The site on this ASCH domain-containing protein from Planctomycetota poses a mixed chemical problem. Lysines and arginines surround exposed nonpolar side chains, with an acidic stretch nearby, so a binder has to cover greasy surface while accommodating both kinds of charge. All structures and binding effects described here were predicted, and none was measured.

Target sequence: MLLFKKKFLPAICSGEKTQTVRLWPYRRMRPGQRSYIPGAGYIEVTAVDEVTLDGLTDQDARLDGFPTAVALRAEIDTIYENDRKAQHRVYRVRFQLLDAAGQEACRVEKERRKRAGKDAPPKPPNHSNRRVGRTK

Starting minibinder, 90 residues: QEFDFDINEDDFDIDDLLQIVKKYYPEDYETVKSIINKYKLDSIMDVAEFLEKNINDESFKRFSSIIYYILYRALGREYYSYSYYSLLQI

Co-folded model of the target and the binder:
């Protein structure tokens, strides 16, 4: 799942915004993966590249829905301050919205998983190191 | 007590959120459901905005604590502090 501020949803829905920059401790998405954007729909992840913030270009910024790399970095500095202090890696994620048939197929598959998962027992307290988002 | 939720990060909606609250926070379920209905939080995006706007409101402290923890797990981020996050990104 990728959450966006509402102001970016029109550009995502139109296909003008096909990129986001995420600061994660490790790679969380891979090319070919299906995901979801609340308010826009289901996507395919088309590329995931580890980059530097200083290496982002004006072309990267335009695909991200910003006029310049300076404007993009300013917003990243604001919203990811703590992730930067934690020295999280910088991932450039590229994506495309699925077409109408792809959207329907994903909605049908989600409904199937919901029915299958409703009777699943709660997981026990975590004693494993395999969980997403854990830090030391 | 911390719970290790197996959240499907590919898609996650209000029904999924409420199912997790019902399973792991049963005593809080009716209160959480009431807040979601009262403030017409119809999407995860609406919930994220509500949490960010009300982060310092003591009347939502328990709601915020539960829902921030769940949403951070769904986003694959560690929960460090209330000041650590913007849930809505760019």
């Amino acid at each position: 799942m990728l959450l966006f501020k509402k102001k970016f949803l029109p550009a995502i829905c139109s296909g003008e915004k096909t990129q986001t920059v995420r600061l994660w401790p490790y790679r969380r998405m891979r090319p070919g993966q299906r995901s979801y954007i609340p308010g826009a729909g289901y996507i395919e992840v088309t590329a995931v590249d580890e980059v530097t913030l200083d290496g982002l270009t004006d072309q990267d910024a335009r695909l991200d829905g910003f006029p310049t790399a300076v404007a993009l970095r300013a917003e990243i500095d604001t919203i990811y301050e703590n992730d930067r202090k934690a020295q999280h890696r910088v991932y450039r994620v590229r994506f495309q919205l699925l077409d109408a048939a792809g959207q329907e197929a994903c909605r049908v598959e989600k409904e199937r998983r919901k029915r299958a998962g409703k009777d699943a027992p709660p997981k026990p307290p975590n004693h494993s190191n395999r969980r997403v988002g854990r830090t030391k | 007590q911390e719970f290790d939720f197996d959240i499907n990060e590919d898609d996650f909606d209000i029904d999924d959120l409420l199912q997790i609250v019902k399973k792991y926070y049963p005593e809080d379920y009716e209160t959480v459901k009431s807040i979601i209905n009262k403030y017409k939080l119809d999407s995860i995006m609406d919930v994220a905005e509500f949490l960010e706007k009300n982060i310092n409101d003591e009347s939502f402290k328990r709601f915020s604590s539960i829902i921030y923890y769940i949403l951070y797990r769904a986003l694959g981020r560690e929960y460090y502090s209330y000041s650590y996050y913007s849930l809505l990104q760019i």

The starting binder set an acidic segment near its N-terminus against the target's basic residues, laid helix 3 over target L3, K6 and L9, and tucked its C-terminal tail in beside target F8 and F66.

## Round 1: L75V

Between the starting design and the L75V variant, neither was predicted to be the better binder. In binder helix 4, valine rested against target L3 as leucine had, suggesting that either nonpolar side chain could serve, although the pose shifted. The starting design was kept.

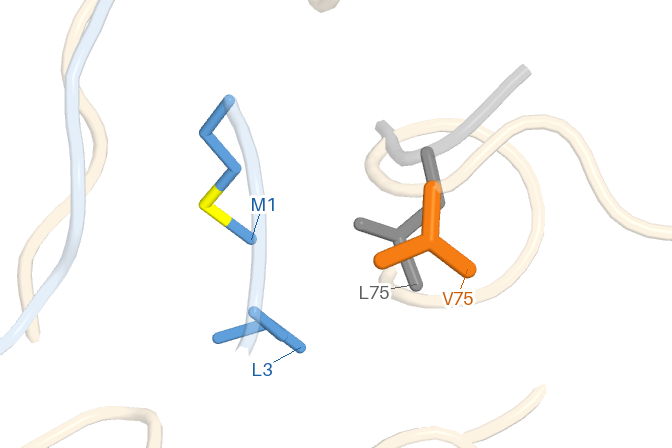
L75V beside target M1 and L3, with the old side chain gray, the new one orange and target residues blue. In every panel, a dashed line is a polar contact in that particular model; only those that persist from model to model count as bonds in the text.

## Round 2: E49K

The E49K complex was predicted to bind far less tightly than the starting design. Binder E49, in helix 3, had formed a salt bridge with target K6. Lysine put two positive charges close together, and their repulsion probably drove the loss. The pose moved, and binder D46 also lost its bridge to that target lysine. The substitution was dropped.

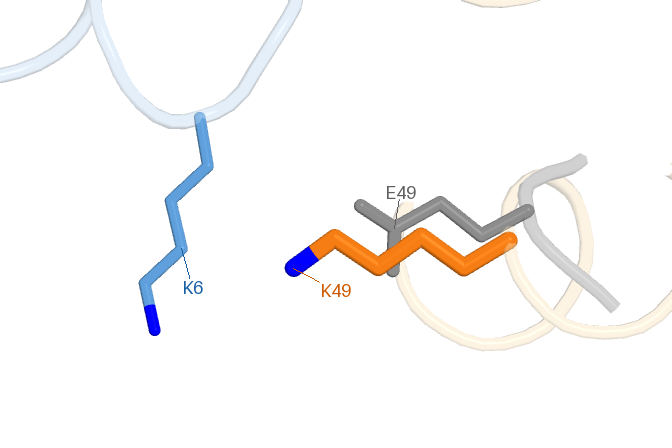
E49K beside target K6.

## Round 3: I90W

I90W was predicted to leave the binder less able to bind, and was discarded. The terminal isoleucine had sat in a pocket formed by target F8, F66, E75, I76 and I79. Tryptophan also reached target V21, D64, L72 and Y80, but the pose shifted and its backbone hydrogen bond moved from target K17 to T20. The ring may have been too bulky to fit comfortably.

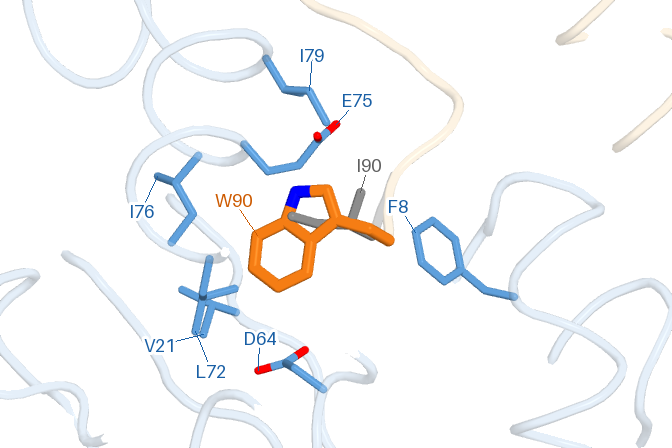
I90W among target F8, V21, D64, L72, E75, I76 and I79.

## Round 4: Y82N

Of the starting design and the Y82N variant, the variant was the better predicted binder and became the best design so far. Neither residue at this binder loop position touched the target steadily, so the contacts did not explain the gain.

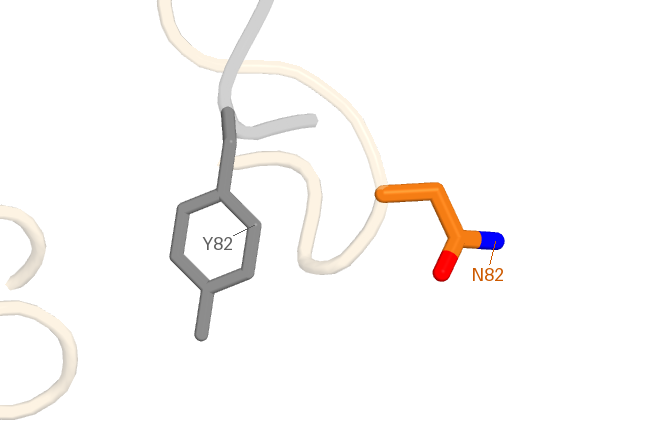
Y82N, with the old binder laid onto the new pose and no target residue close enough to draw.

## Round 5: D13Q, E49Y and L88V

This complex was predicted to bind far less tightly than the best design so far, and was rejected. Binder D13 had bridged to target K110 and K114, binder E49 to target K6, and binder L88 had lain against target F4 and K5. The variant found no reliable binding position, and no single substitution could be blamed.

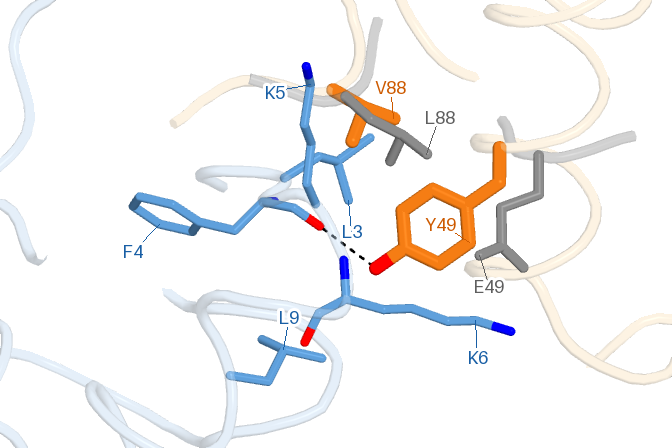
L88V and E49Y near target L3, F4, K5, K6 and L9.

## Round 6: A74W, L87Y and Q89V

These substitutions left the binder far less able to bind in the model, and were dropped. Binder A74 and L87 had only grazed the target, whereas binder Q89 had paired its backbone with target L3 and K5 and hydrogen-bonded to target R22 and Y80. Valine cannot make side-chain hydrogen bonds, but the added aromatic bulk could also have been responsible. The variant's placement was too uncertain to assign contacts.

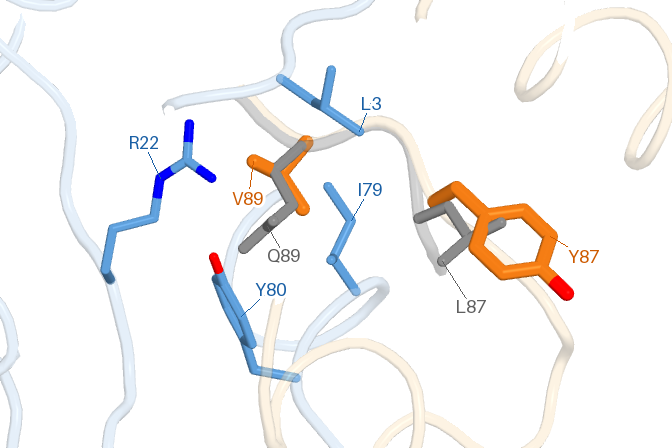
Q89V and L87Y near target L3, R22, I79 and Y80.

## Round 7: Y85K

Against the best design so far, Y85K was the better predicted binder and was carried forward. The loop tyrosine had rested on target N82 and D83, while lysine only brushed target E81 and N82. A positive charge plausibly suited this acidic stretch. The pose also shifted, bringing binder M45 onto target P38 and giving binder A74 and L75 backbone hydrogen bonds to target R28 and W24, respectively.

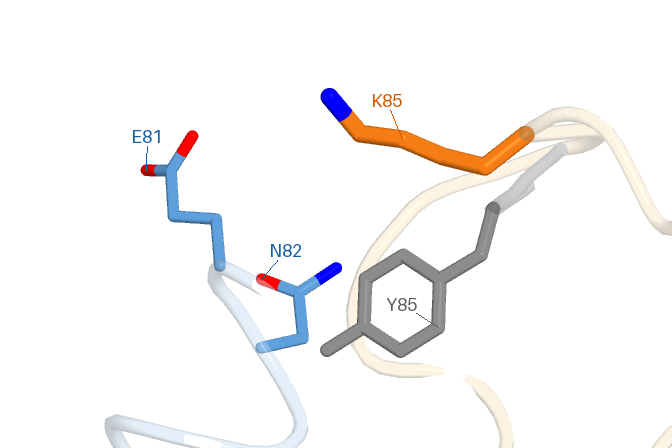
Y85K beside target E81 and N82, with the old binder laid onto the new pose.

## Round 8: E9Q, G76Y and L88D

This complex was computed to bind far less tightly than the best design so far, and was set aside. Binder Q9 lost glutamate's salt bridge to target R28 and its backbone pairing with target M1. Binder D88 touched only target K5, where leucine had also covered L3 and F4. Binder Y76 gained a hold on target R28 in a shifted pose. The lost charge pairing and nonpolar cover were both plausible causes.

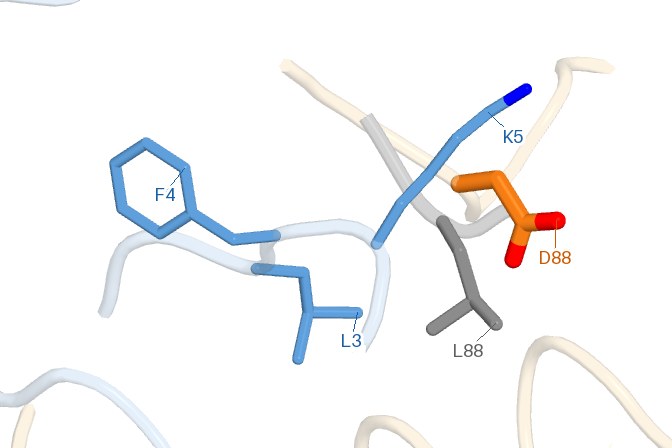
L88D beside target L3, F4 and K5.

## Round 9: F5I, Y39H and A74F

Together these were predicted to leave the binder better able to bind, and the variant became the best design so far. Binder positions 5 and 39 had no steady target contact before or after, and F74 kept alanine's backbone hydrogen bond to target R28. Elsewhere, binder D10 settled against target S35 and binder R77 against target D83. This round alone could not apportion the credit.

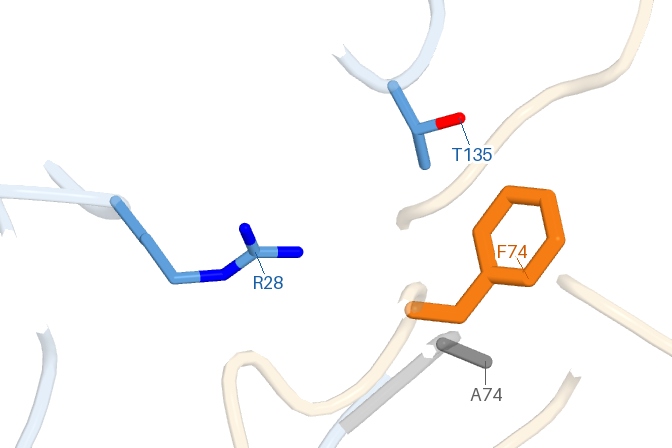
A74F near target R28 and T135.

## Round 10: F74A

Compared with the F74A variant, the best design so far was by far the better predicted binder, so phenylalanine stayed. Alanine made no steady target contact, the pose shifted, and the contacts gained in round 9 disappeared. This reversal showed that F74 mattered in this background. Since its hydrogen bond to target R28 came from the backbone, the ring may have acted indirectly, by holding the end of helix 4 in place.

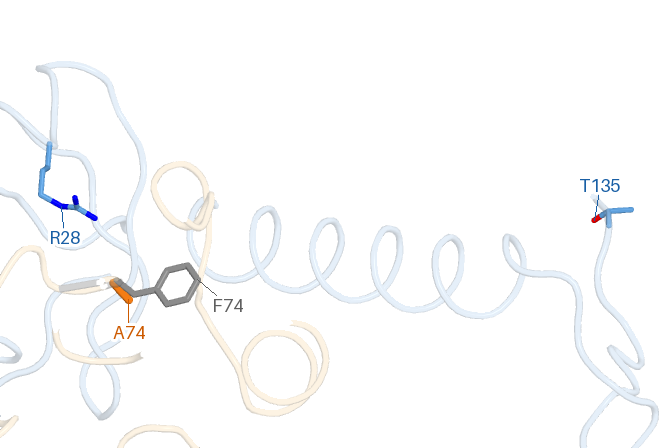
F74A near target R28 and T135.

## Round 11: E49Q, F74S and K85E

This complex was predicted to bind far less tightly than the best design so far, and was rejected. Binder Q49 gave up the salt bridge to target K6, and binder S74 lost the hydrogen bond to target R28. Binder K85 had by now formed a salt bridge with target E81, whereas glutamate brought a like charge close to target D83. Round 10 made the missing ring a suspect, though repulsion may have contributed.

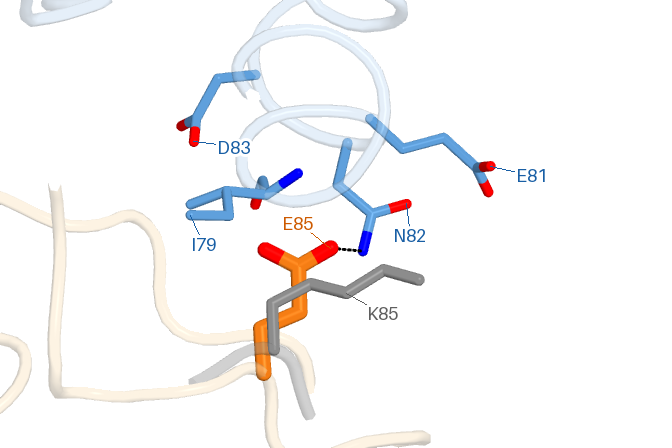
K85E near target I79, E81, N82 and D83.

## Round 12: E78D

E78D was expected to leave the binder less able to bind, and was not kept. The loop glutamate had lain across target N82, D83 and A86, hydrogen-bonding to target H88 and, through its backbone, to D83. Aspartate scarcely reached target D83 and H88, and neighboring loop contacts fell away. With charge unchanged, the shorter side chain was the likely cause.

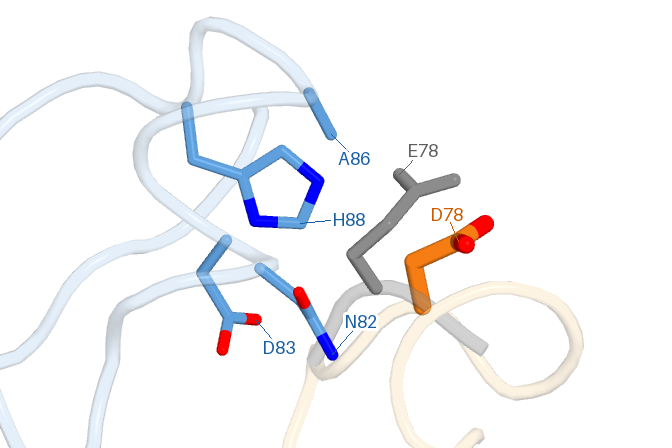
E78D near target N82, D83, A86 and H88.

## Round 13: D13E, L88V and I90V

The best design so far was predicted to bind far better than this variant, and remained in place. Binder E13 kept the bridges to target K110 and K114, and both valines retained their predecessors' partners, although some hydrogen bonds elsewhere were lost. The smaller side chains may have filled their sites less snugly, but the contacts did not clearly explain so large a loss.

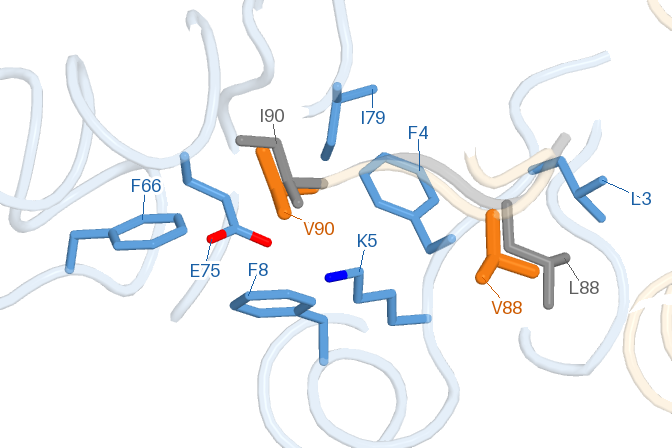
I90V and L88V among target L3, F4, K5, F8, F66, E75 and I79.

## Round 14: N8E, E78T and L88Y

This complex was modelled as binding far less tightly than the best design so far, and was dropped. Binder position 8 stayed peripheral, T78 kept glutamate's partners, and Y88 still covered target F4 and K5. However, binder E9 lost its backbone pairing with target M1, and binder D10 lost hydrogen bonds to target Q33 and S35. That loosening may explain the result, but could not be traced to one substitution.

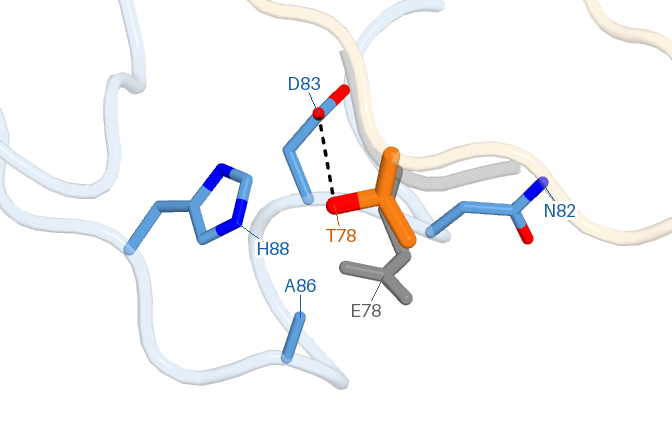
E78T near target N82, D83, A86 and H88.

## Round 15: E2D

E2D was predicted to leave the binder about as able to bind as before, and was not adopted. Neither acid at this N-terminal position touched the target steadily.

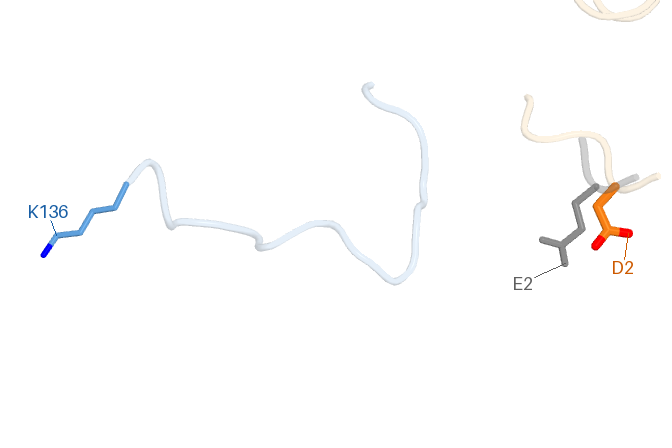
E2D with target K136.

## Round 16: E2P

Neither E2P nor the best design so far was the better predicted binder, so glutamate stayed. Proline also made no steady target contact, suggesting that binder position 2 needed neither charge nor flexibility.

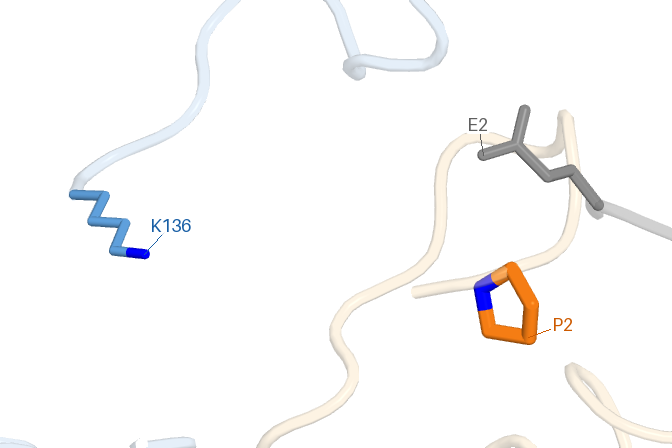
E2P with target K136.

## Round 17: E49Q

The E49Q complex was predicted to bind about as tightly as the best design so far, which was retained. Glutamine only grazed target K6, so the salt bridge appeared dispensable here. That supported repulsion as the problem in round 2, and pointed to F74S, K85E or both in round 11.

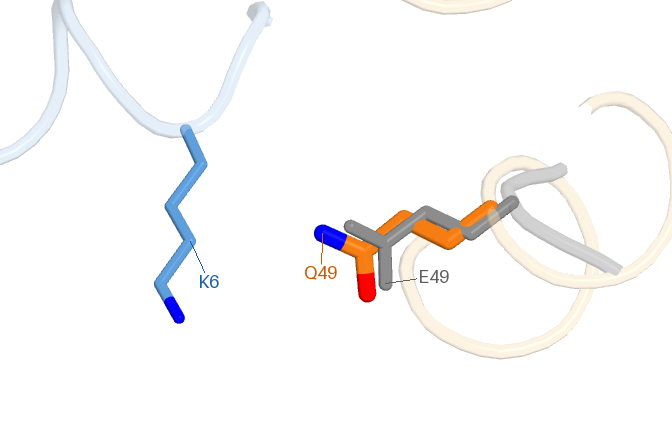
E49Q beside target K6.

## The resulting design

The best design overall came from round 9 and carried F5I, Y39H, A74F, Y82N and Y85K. It was predicted to bind far better than the start, with a confidently modelled interface.

Final sequence: QEFDIDINEDDFDIDDLLQIVKKYYPEDYETVKSIINKHKLDSIMDVAEFLEKNINDESFKRFSSIIYYILYRFLGREYYSNSYKSLLQI

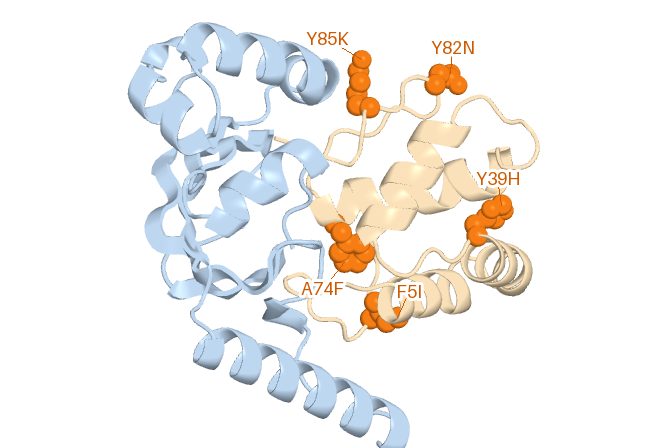
The whole final complex, with the target pale blue, the binder pale orange and side chains that differ from the start as orange spheres.

## What this target wants

The predictions favored a closely fitted tail, with binder I90 in the pocket lined by target F8, F66 and I79, binder Q89 hydrogen-bonded to target R22 and Y80, and binder L88 over target F4 and K5. Tryptophan at 90 did worse despite touching more of the target. Every variant altering 88 or 89 also did worse, though always with other substitutions present.

They also favored phenylalanine at binder position 74, the reach of glutamate at 78, lysine at 85 facing target E81, and asparagine over tyrosine at 82. Binder acids at 9, 11, 13 and 15 paired with target R28, K110 and K114, while binder I44, M45 and L75 covered the nonpolar patch around target M1, L3 and L9. Of these, only position 75 was tested alone, and it accepted valine.

Binder position 2 was tolerant, and position 49 accepted glutamate or glutamine. The predictions argued against a positive charge facing target K6, a small side chain at binder position 74, aspartate at 78 and extra bulk at 90.